The target was a bacterial DUF1722 domain-containing protein.

Target sequence: MNDNKKISQKLWAQNKYLVLSKSQKIYKDIRALLKKEDIAPDEVQLLIDQAIKLEENPKEVINSLQHIWGYFKNCAEKNAKEKFLNMIELYKYGKINKKEILIYLLTLLKKYPNKYLEDSNIFKEEEN

Starting minibinder sequence: SAEEAAEMAIYQLPEEQDDLLDILEAMAKNGEISEKEYENYKDKVYAFVNRAMKFIEKAASGEASEEDFEEFFAFLLSLLQ

Modelled complex:
């Protein structure tokens, strides 16, 4: 595997869920780029930057958080599922913000470590 | 090196996971599998990838015991039902 592919795959892994929380279209565009033989890391970074600048869209946020939840669904206790689903509903009605859900997911990540998620930038500002 | 190969596997497996999840979603929308089957297959895909990434990382660092290999293979067999 060449250096451009390694750089691009690592860059994507770190930003996948952040991008997905902003735009499913840009998410799909980046995944299509990653399947090319001649991957350009700068093009991947450009699309990531475009997604990050977008306004928050609750539908996209929920979809991304549900993808992250998939990593915990099988190992988490029953009350964790009920809590996650309740927080999604509260977010839908504007009762809590996405930061509160991300903080909760971080507590799950500490209990059930996953290196792929630990390096994800969607969590970076929430660890403080 | 083994560590570089493990790093690439860790970043590649989630993309293969997502490709498979897309296929399962399409099958459910087309009626080829039920919603219940879709959820069950989704759970198995996530469980497989999570377990595989942890095993690969441990094996590449030289920290995987014989028990770790046995547990991983037993897990793989359990997915075949």

All structures and binding effects described here came from computation, not from experiment.

## Step 1: Positions 11 and 22

The replacements Y11S and D22Y together ranked lower than the starting design. On the binder's first helix, Tyr11 had rested against the target's Lys10, Ala13 and Tyr116, whereas the small serine only grazed Tyr116. Binder Tyr22 lay against target Lys28 but could not reproduce the aspartate's salt bridge to Arg31. Salt bridges to target Lys10 and Lys35 also disappeared, so lost packing and lost charge pairing may both have mattered.

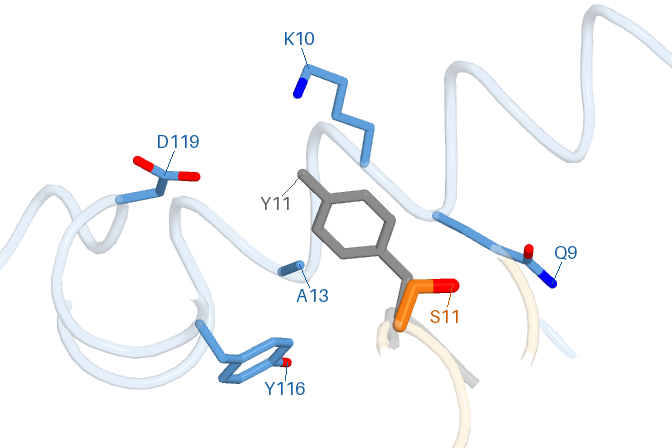
Y11S, with the old side chain in gray, the new one in orange, and target residues including Lys10, Ala13 and Tyr116 in blue. The close-ups each come from a single predicted structure, whose polar contacts are dashed; the discussion ignores those that don't recur across predictions.

## Step 2: Positions 47 and 54

A47I and K54E, both on the second helix, were predicted to be beneficial, and this design became the parent. Binder Ala47 had hardly reached target Asn74, while the larger isoleucine packed against it. Position 54 gave up its hydrogen bond to the backbone of target Pro113, and binder Asn50 switched its hydrogen bond from Asn114 to the backbone of Tyr71. The added packing is a plausible explanation, although neither replacement was tested alone.

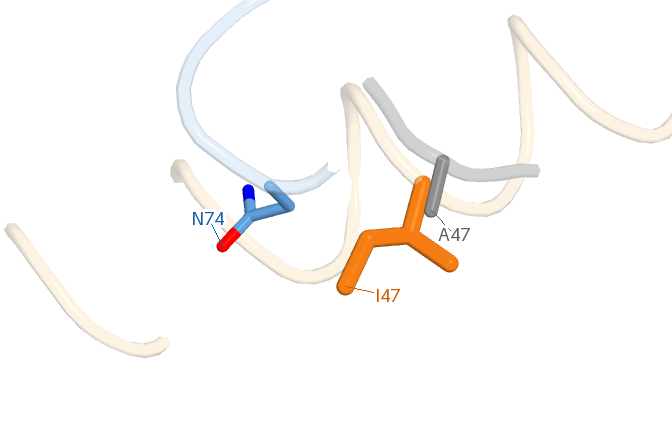
A47I beside target Asn74.

## Step 3: Positions 11 and 18

With Y11E and D18W, the predicted effect was strongly negative, and the binder could no longer be placed reliably on the target. In the parent, Tyr11 supplied a broad packing surface, and Asp18 formed a salt bridge with target Lys16 and a hydrogen bond with Tyr27. Putting a charge at the first site and a bulky ring at the second may have disrupted both.

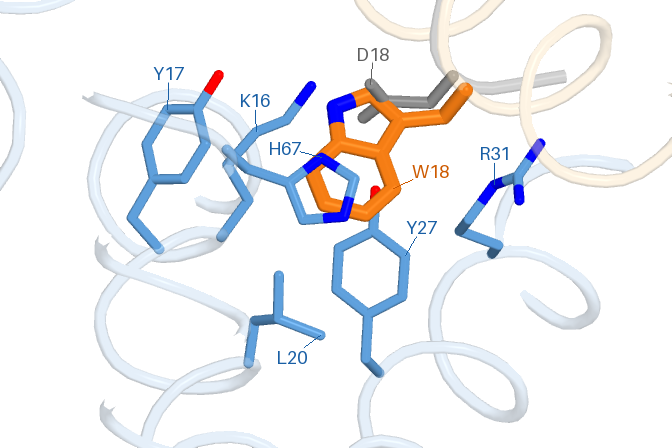
D18W among target residues including Lys16, Tyr27, Arg31 and His67.

## Step 4: Position 17

Q17L was predicted to stabilize the complex and was carried forward. On the first helix, Gln17 had hydrogen-bonded to target Tyr71, and leucine packed against that residue instead. Binder Glu15 also gained a hydrogen bond to target Tyr116. This single replacement suggested that covering the Tyr71 ring with a nonpolar side chain was worth more than the original polar contact.

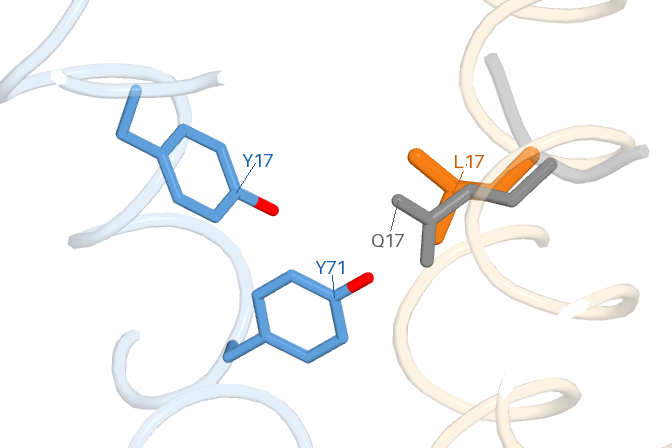
Q17L with target Tyr17 and Tyr71.

## Step 5: Position 43

The design carrying D43H was predicted to bind worse than the parent. Histidine still packed against the target's Lys73 and Asn74 but lacked the aspartate's salt bridge to Lys73. One turn away, binder Glu39 lost its bridge to the same lysine. Losing both charge pairs probably outweighed the contacts gained along the first helix.

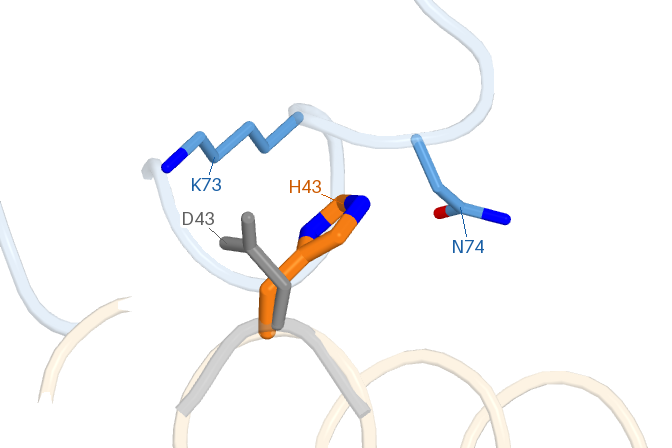
D43H next to target Lys73 and Asn74.

## Step 6: Positions 46 and 50

Y46H combined with N50L ranked far lower. Binder Tyr46 had packed against target Gly70 and Tyr71 while hydrogen-bonding to the backbone of His67, and the shorter histidine kept only the Gly70 contact. Leu50 touched Tyr71, but its side chain could not make asparagine's hydrogen bond to the backbone. The second helix thus lost both bonds to the target's main chain, a likely source of the penalty.

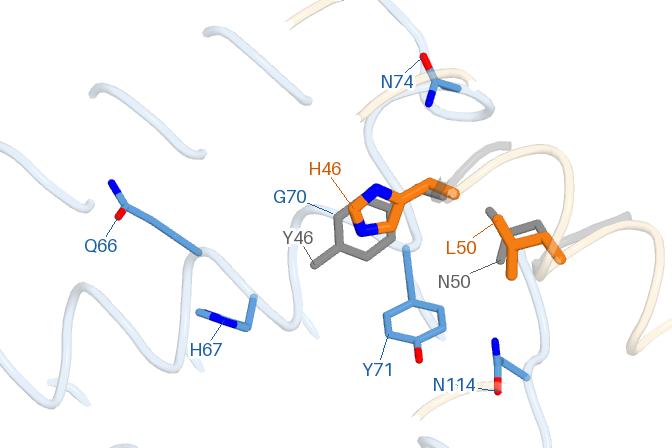
Y46H and N50L near target His67, Gly70 and Tyr71.

## Step 7: Position 40

N40E was predicted to be neutral, so the parent stayed. Neither side chain made a lasting contact from this spot on the second helix, and the added negative charge found no partner on the target.

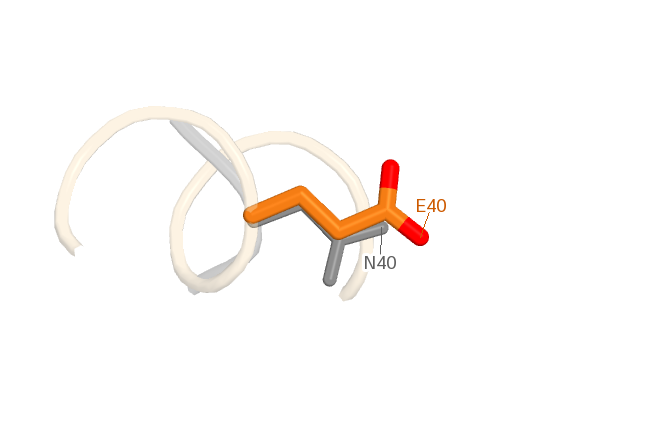
N40E, with no target residue close enough to be drawn.

## Step 8: Positions 21 and 43

L21R and D43N left the ranking essentially unchanged and were not kept. Binder Leu21 had only brushed target His67, whereas arginine packed against it and formed a hydrogen bond. Asn43 kept the packing on Lys73 and Asn74 and traded the Lys73 salt bridge for a hydrogen bond. Asparagine may have substituted for aspartate better than histidine did, or Arg21 may have offset a loss.

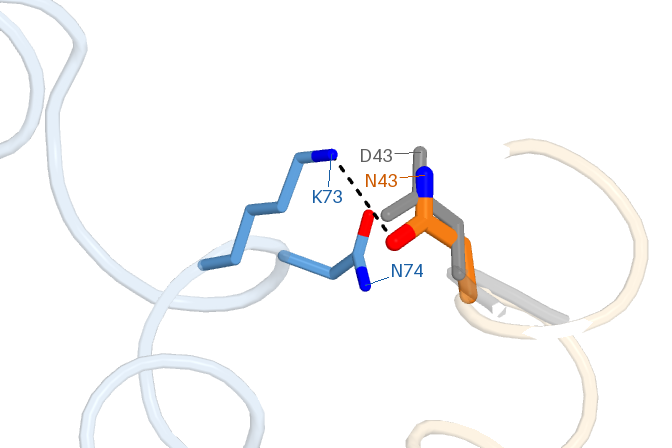
D43N alongside target Lys73 and Asn74.

## Step 9: Position 30

N30S made no appreciable difference to predicted binding and was set aside. Both of these small polar residues stayed clear of the target, consistent with a binder position outside the interface.

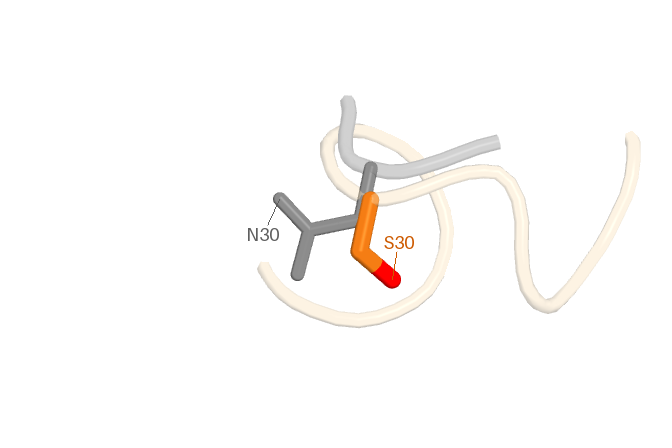
N30S, with no target residue near enough to appear.

## Step 10: Positions 21 and 50

Together, L21S and N50L were predicted to destabilize the complex. Serine removed the binder's light touch on target His67, and Leu50 again exchanged a backbone hydrogen bond for packing on Tyr71. The penalty was smaller than in step 6, which suggested that losing Tyr46 had contributed there.

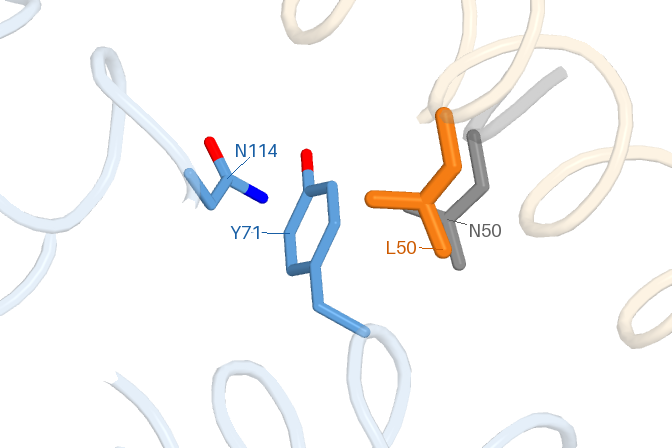
N50L with target Tyr71 and Asn114.

## Step 11: Positions 11 and 18

The pair Y11I and D18E ranked level with the parent and was not adopted. Binder Ile11 packed on target Gln9, Lys10 and Ala13 but let go of Tyr116. Glu18 lost the Lys16 salt bridge, kept a hydrogen bond to Tyr27 and added one to His67. Unlike the pair in step 3, these replacements preserved a hydrophobic residue and an acid, which may explain why they were tolerated.

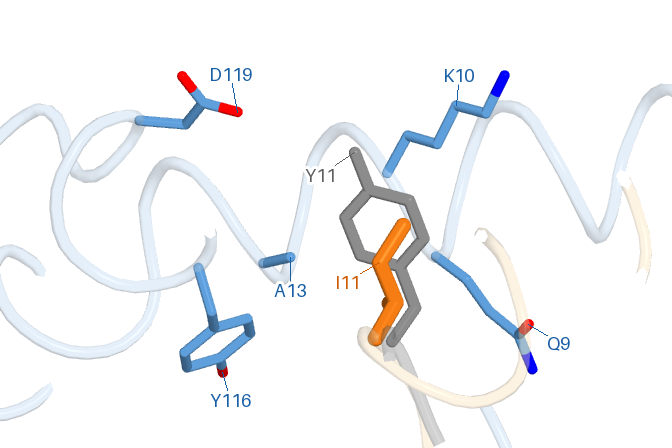
Y11I near target Gln9, Lys10, Ala13 and Tyr116.

## Step 12: Positions 11 and 14

For Y11F with P14R, the predicted effect was neutral, and the parent remained. Binder Phe11 shifted onto target Gln9 and Trp12 while still touching Ala13. Arg14 packed on Tyr116 as proline had, and added hydrogen bonds to Tyr17, Tyr71 and the Tyr116 backbone. It also brought a positive charge close to target Lys16, and that repulsion may have cancelled the gains.

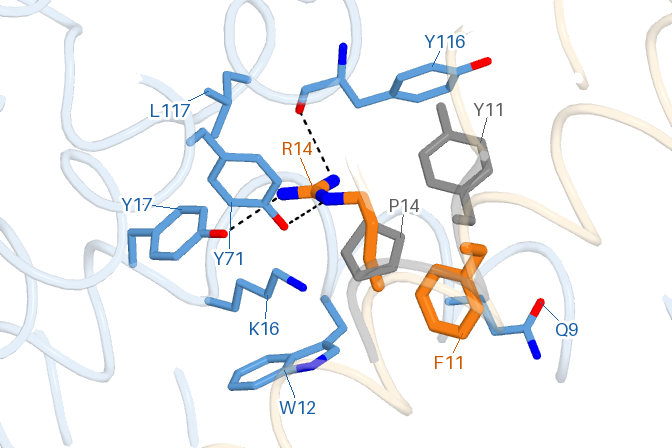
P14R and Y11F among target residues including Trp12, Lys16, Tyr71 and Tyr116.

## Step 13: Positions 12 and 21

Q12A and L21T were predicted to bind about as well as the parent and were dropped. Binder Gln12 had skimmed target Met1 and Gln9, and Leu21 had skimmed His67. The smaller side chains lost these marginal contacts at little apparent cost, hinting that Asn50 had been the more important loss in step 10.

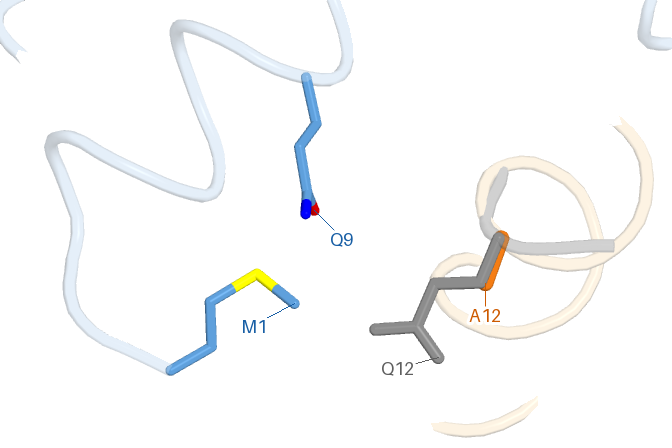
Q12A near target Met1 and Gln9.

## Step 14: Positions 26 and 65

A26E and S65T did not noticeably move the ranking, and neither was retained. Binder position 26, on the first helix, and position 65, in a loop, had no persistent target contact before or after.

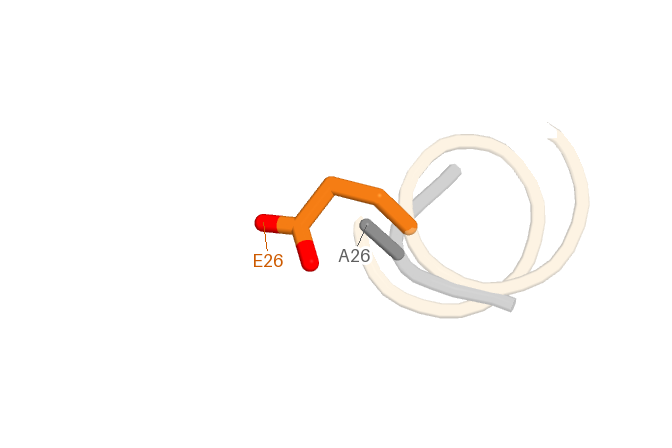
A26E, with no target residue within drawing range.

## Step 15: Positions 11 and 50

Combining Y11I with N50M was predicted to be neutral, leaving the parent in place. This time binder Ile11 reached target Tyr116 as well as Gln9, Lys10 and Ala13. Met50, like leucine, packed on Tyr71 without the backbone hydrogen bond, so that bond was not indispensable. The flexible methionine may have fitted better than leucine, or Ile11 may have compensated.

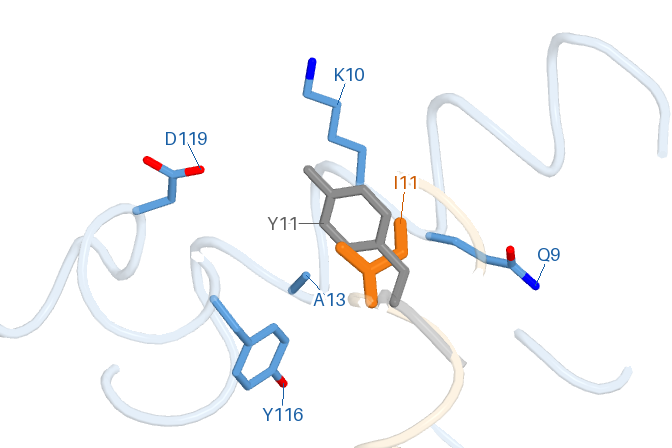
Y11I shown with target Gln9, Lys10, Ala13 and Tyr116.

## Step 16: Positions 17 and 47

L17Q and I47A, which restored two starting residues, were predicted to be strongly deleterious. Binder Gln17 went back to hydrogen-bonding with target Tyr71, and Ala47 scarcely reached Asn74. Binder Asp43 also traded its packing on Asn74 for a backbone hydrogen bond. The result supported the idea that nonpolar packing served this region better than the polar contacts that returned.

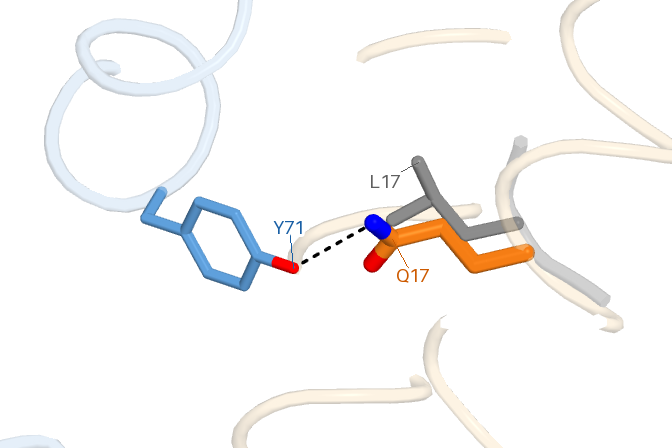
L17Q beside target Tyr71.

## Step 17: Positions 11 and 14

The design with Y11L and P14A ranked higher and became the new parent. Binder Leu11 kept the packing on target Lys10, Ala13 and Tyr116, and Ala14 still touched Tyr116. Elsewhere, binder Met8 gained packing on Lys6, Ile10 on Tyr116 and Met53 on Tyr71, while Glu15 lost its hydrogen bond to Tyr116. Proline strains a helix, so alanine may have let the first helix settle more closely, but its contribution was not separated from leucine's.

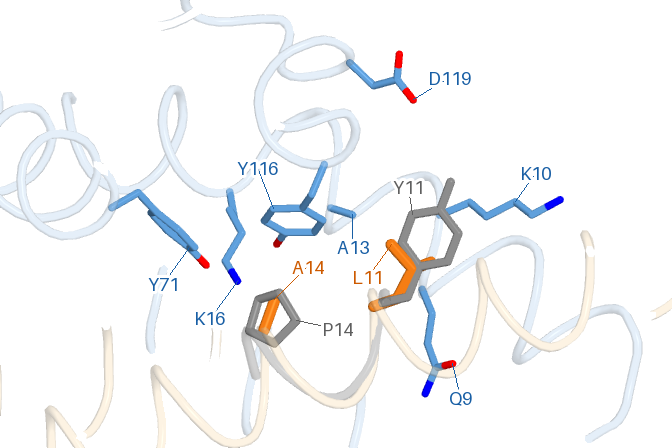
Y11L and P14A with target residues including Lys10, Ala13 and Tyr116.

## Step 18: Positions 5 and 57

Predicted binding held steady with A5E and E57H, which were not carried forward. Binder position 5 stayed off the target, and His57 lost only the glutamate's faint contact with target Lys115. Both sites seemed peripheral.

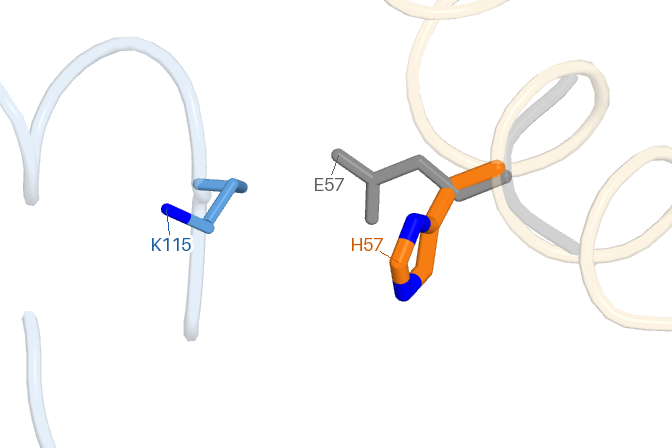
E57H near target Lys115.

## Step 19: Positions 10 and 11

I10R and L11Y ranked about the same as the parent, which was retained. Binder Arg10 kept isoleucine's packing on target Tyr116 and extended to Lys115, while Tyr11 covered leucine's partners plus Gln9. The tolerance of tyrosine hinted that Ala14 had mattered in step 17, although Arg10 could have masked a cost.

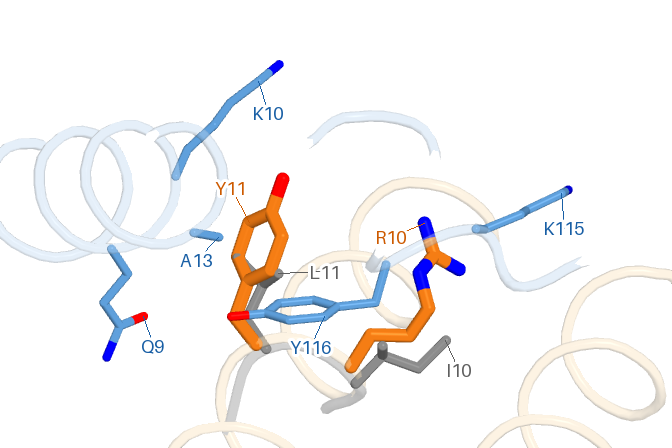
L11Y and I10R near target Lys10, Ala13, Lys115 and Tyr116.

## What the target favored

The best design came from step 17 and carried Y11L, P14A, Q17L, A47I and K54E. It ranked far higher than the start, and its interface was modelled with confidence.

Final sequence: SAEEAAEMAILQLAEELDDLLDILEAMAKNGEISEKEYENYKDKVYIFVNRAMEFIEKAASGEASEEDFEEFFAFLLSLLQ

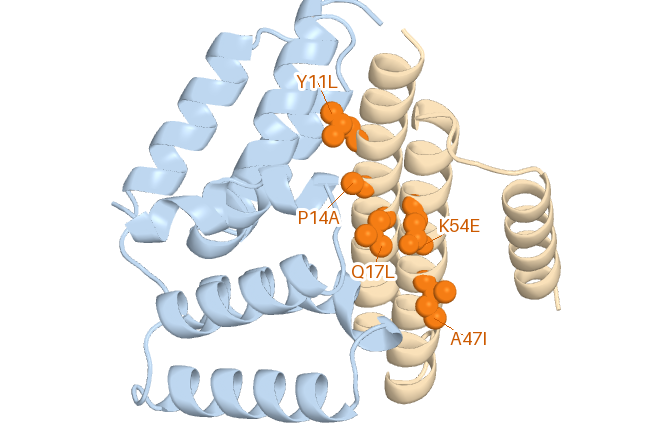
The whole final complex, with the target in pale blue, the binder in pale orange, and side chains that differ from the start as orange spheres.

The predictions favored nonpolar packing around the target's Ala13, Tyr71, Asn74 and Tyr116. On the binder, that meant leucine at 17, the only gain traced to a single replacement, along with isoleucine at 47, alanine at 14 and a sizeable hydrophobic residue at 11. Met8, Ile10 and Met53 extended this surface. Tyr46 and Asn50 added hydrogen bonds to the target's backbone, although methionine at 50 was tolerated alongside Ile11.

Around that packing, the modelled interface matched binder acids to the target's positive charges. Glu4 and Glu7 paired with Lys6 and Lys10; Glu15, Asp18, Asp19 and Asp22 with the patch of Lys16, Arg31 and Lys35; and Glu39 and Asp43 with Lys73. Several of these acids were never varied, so their importance was inferred from contacts alone.

The predictions argued against histidine at binder position 43 and glutamine at 17. Less certainly, because the replacements came in pairs, they disfavored serine or glutamate at 11, large aromatic rings at 18 and 22, histidine at 46, alanine at 47 and leucine at 50. Changes at peripheral positions such as 5, 26, 30, 40, 57 and 65 offered no predicted gain.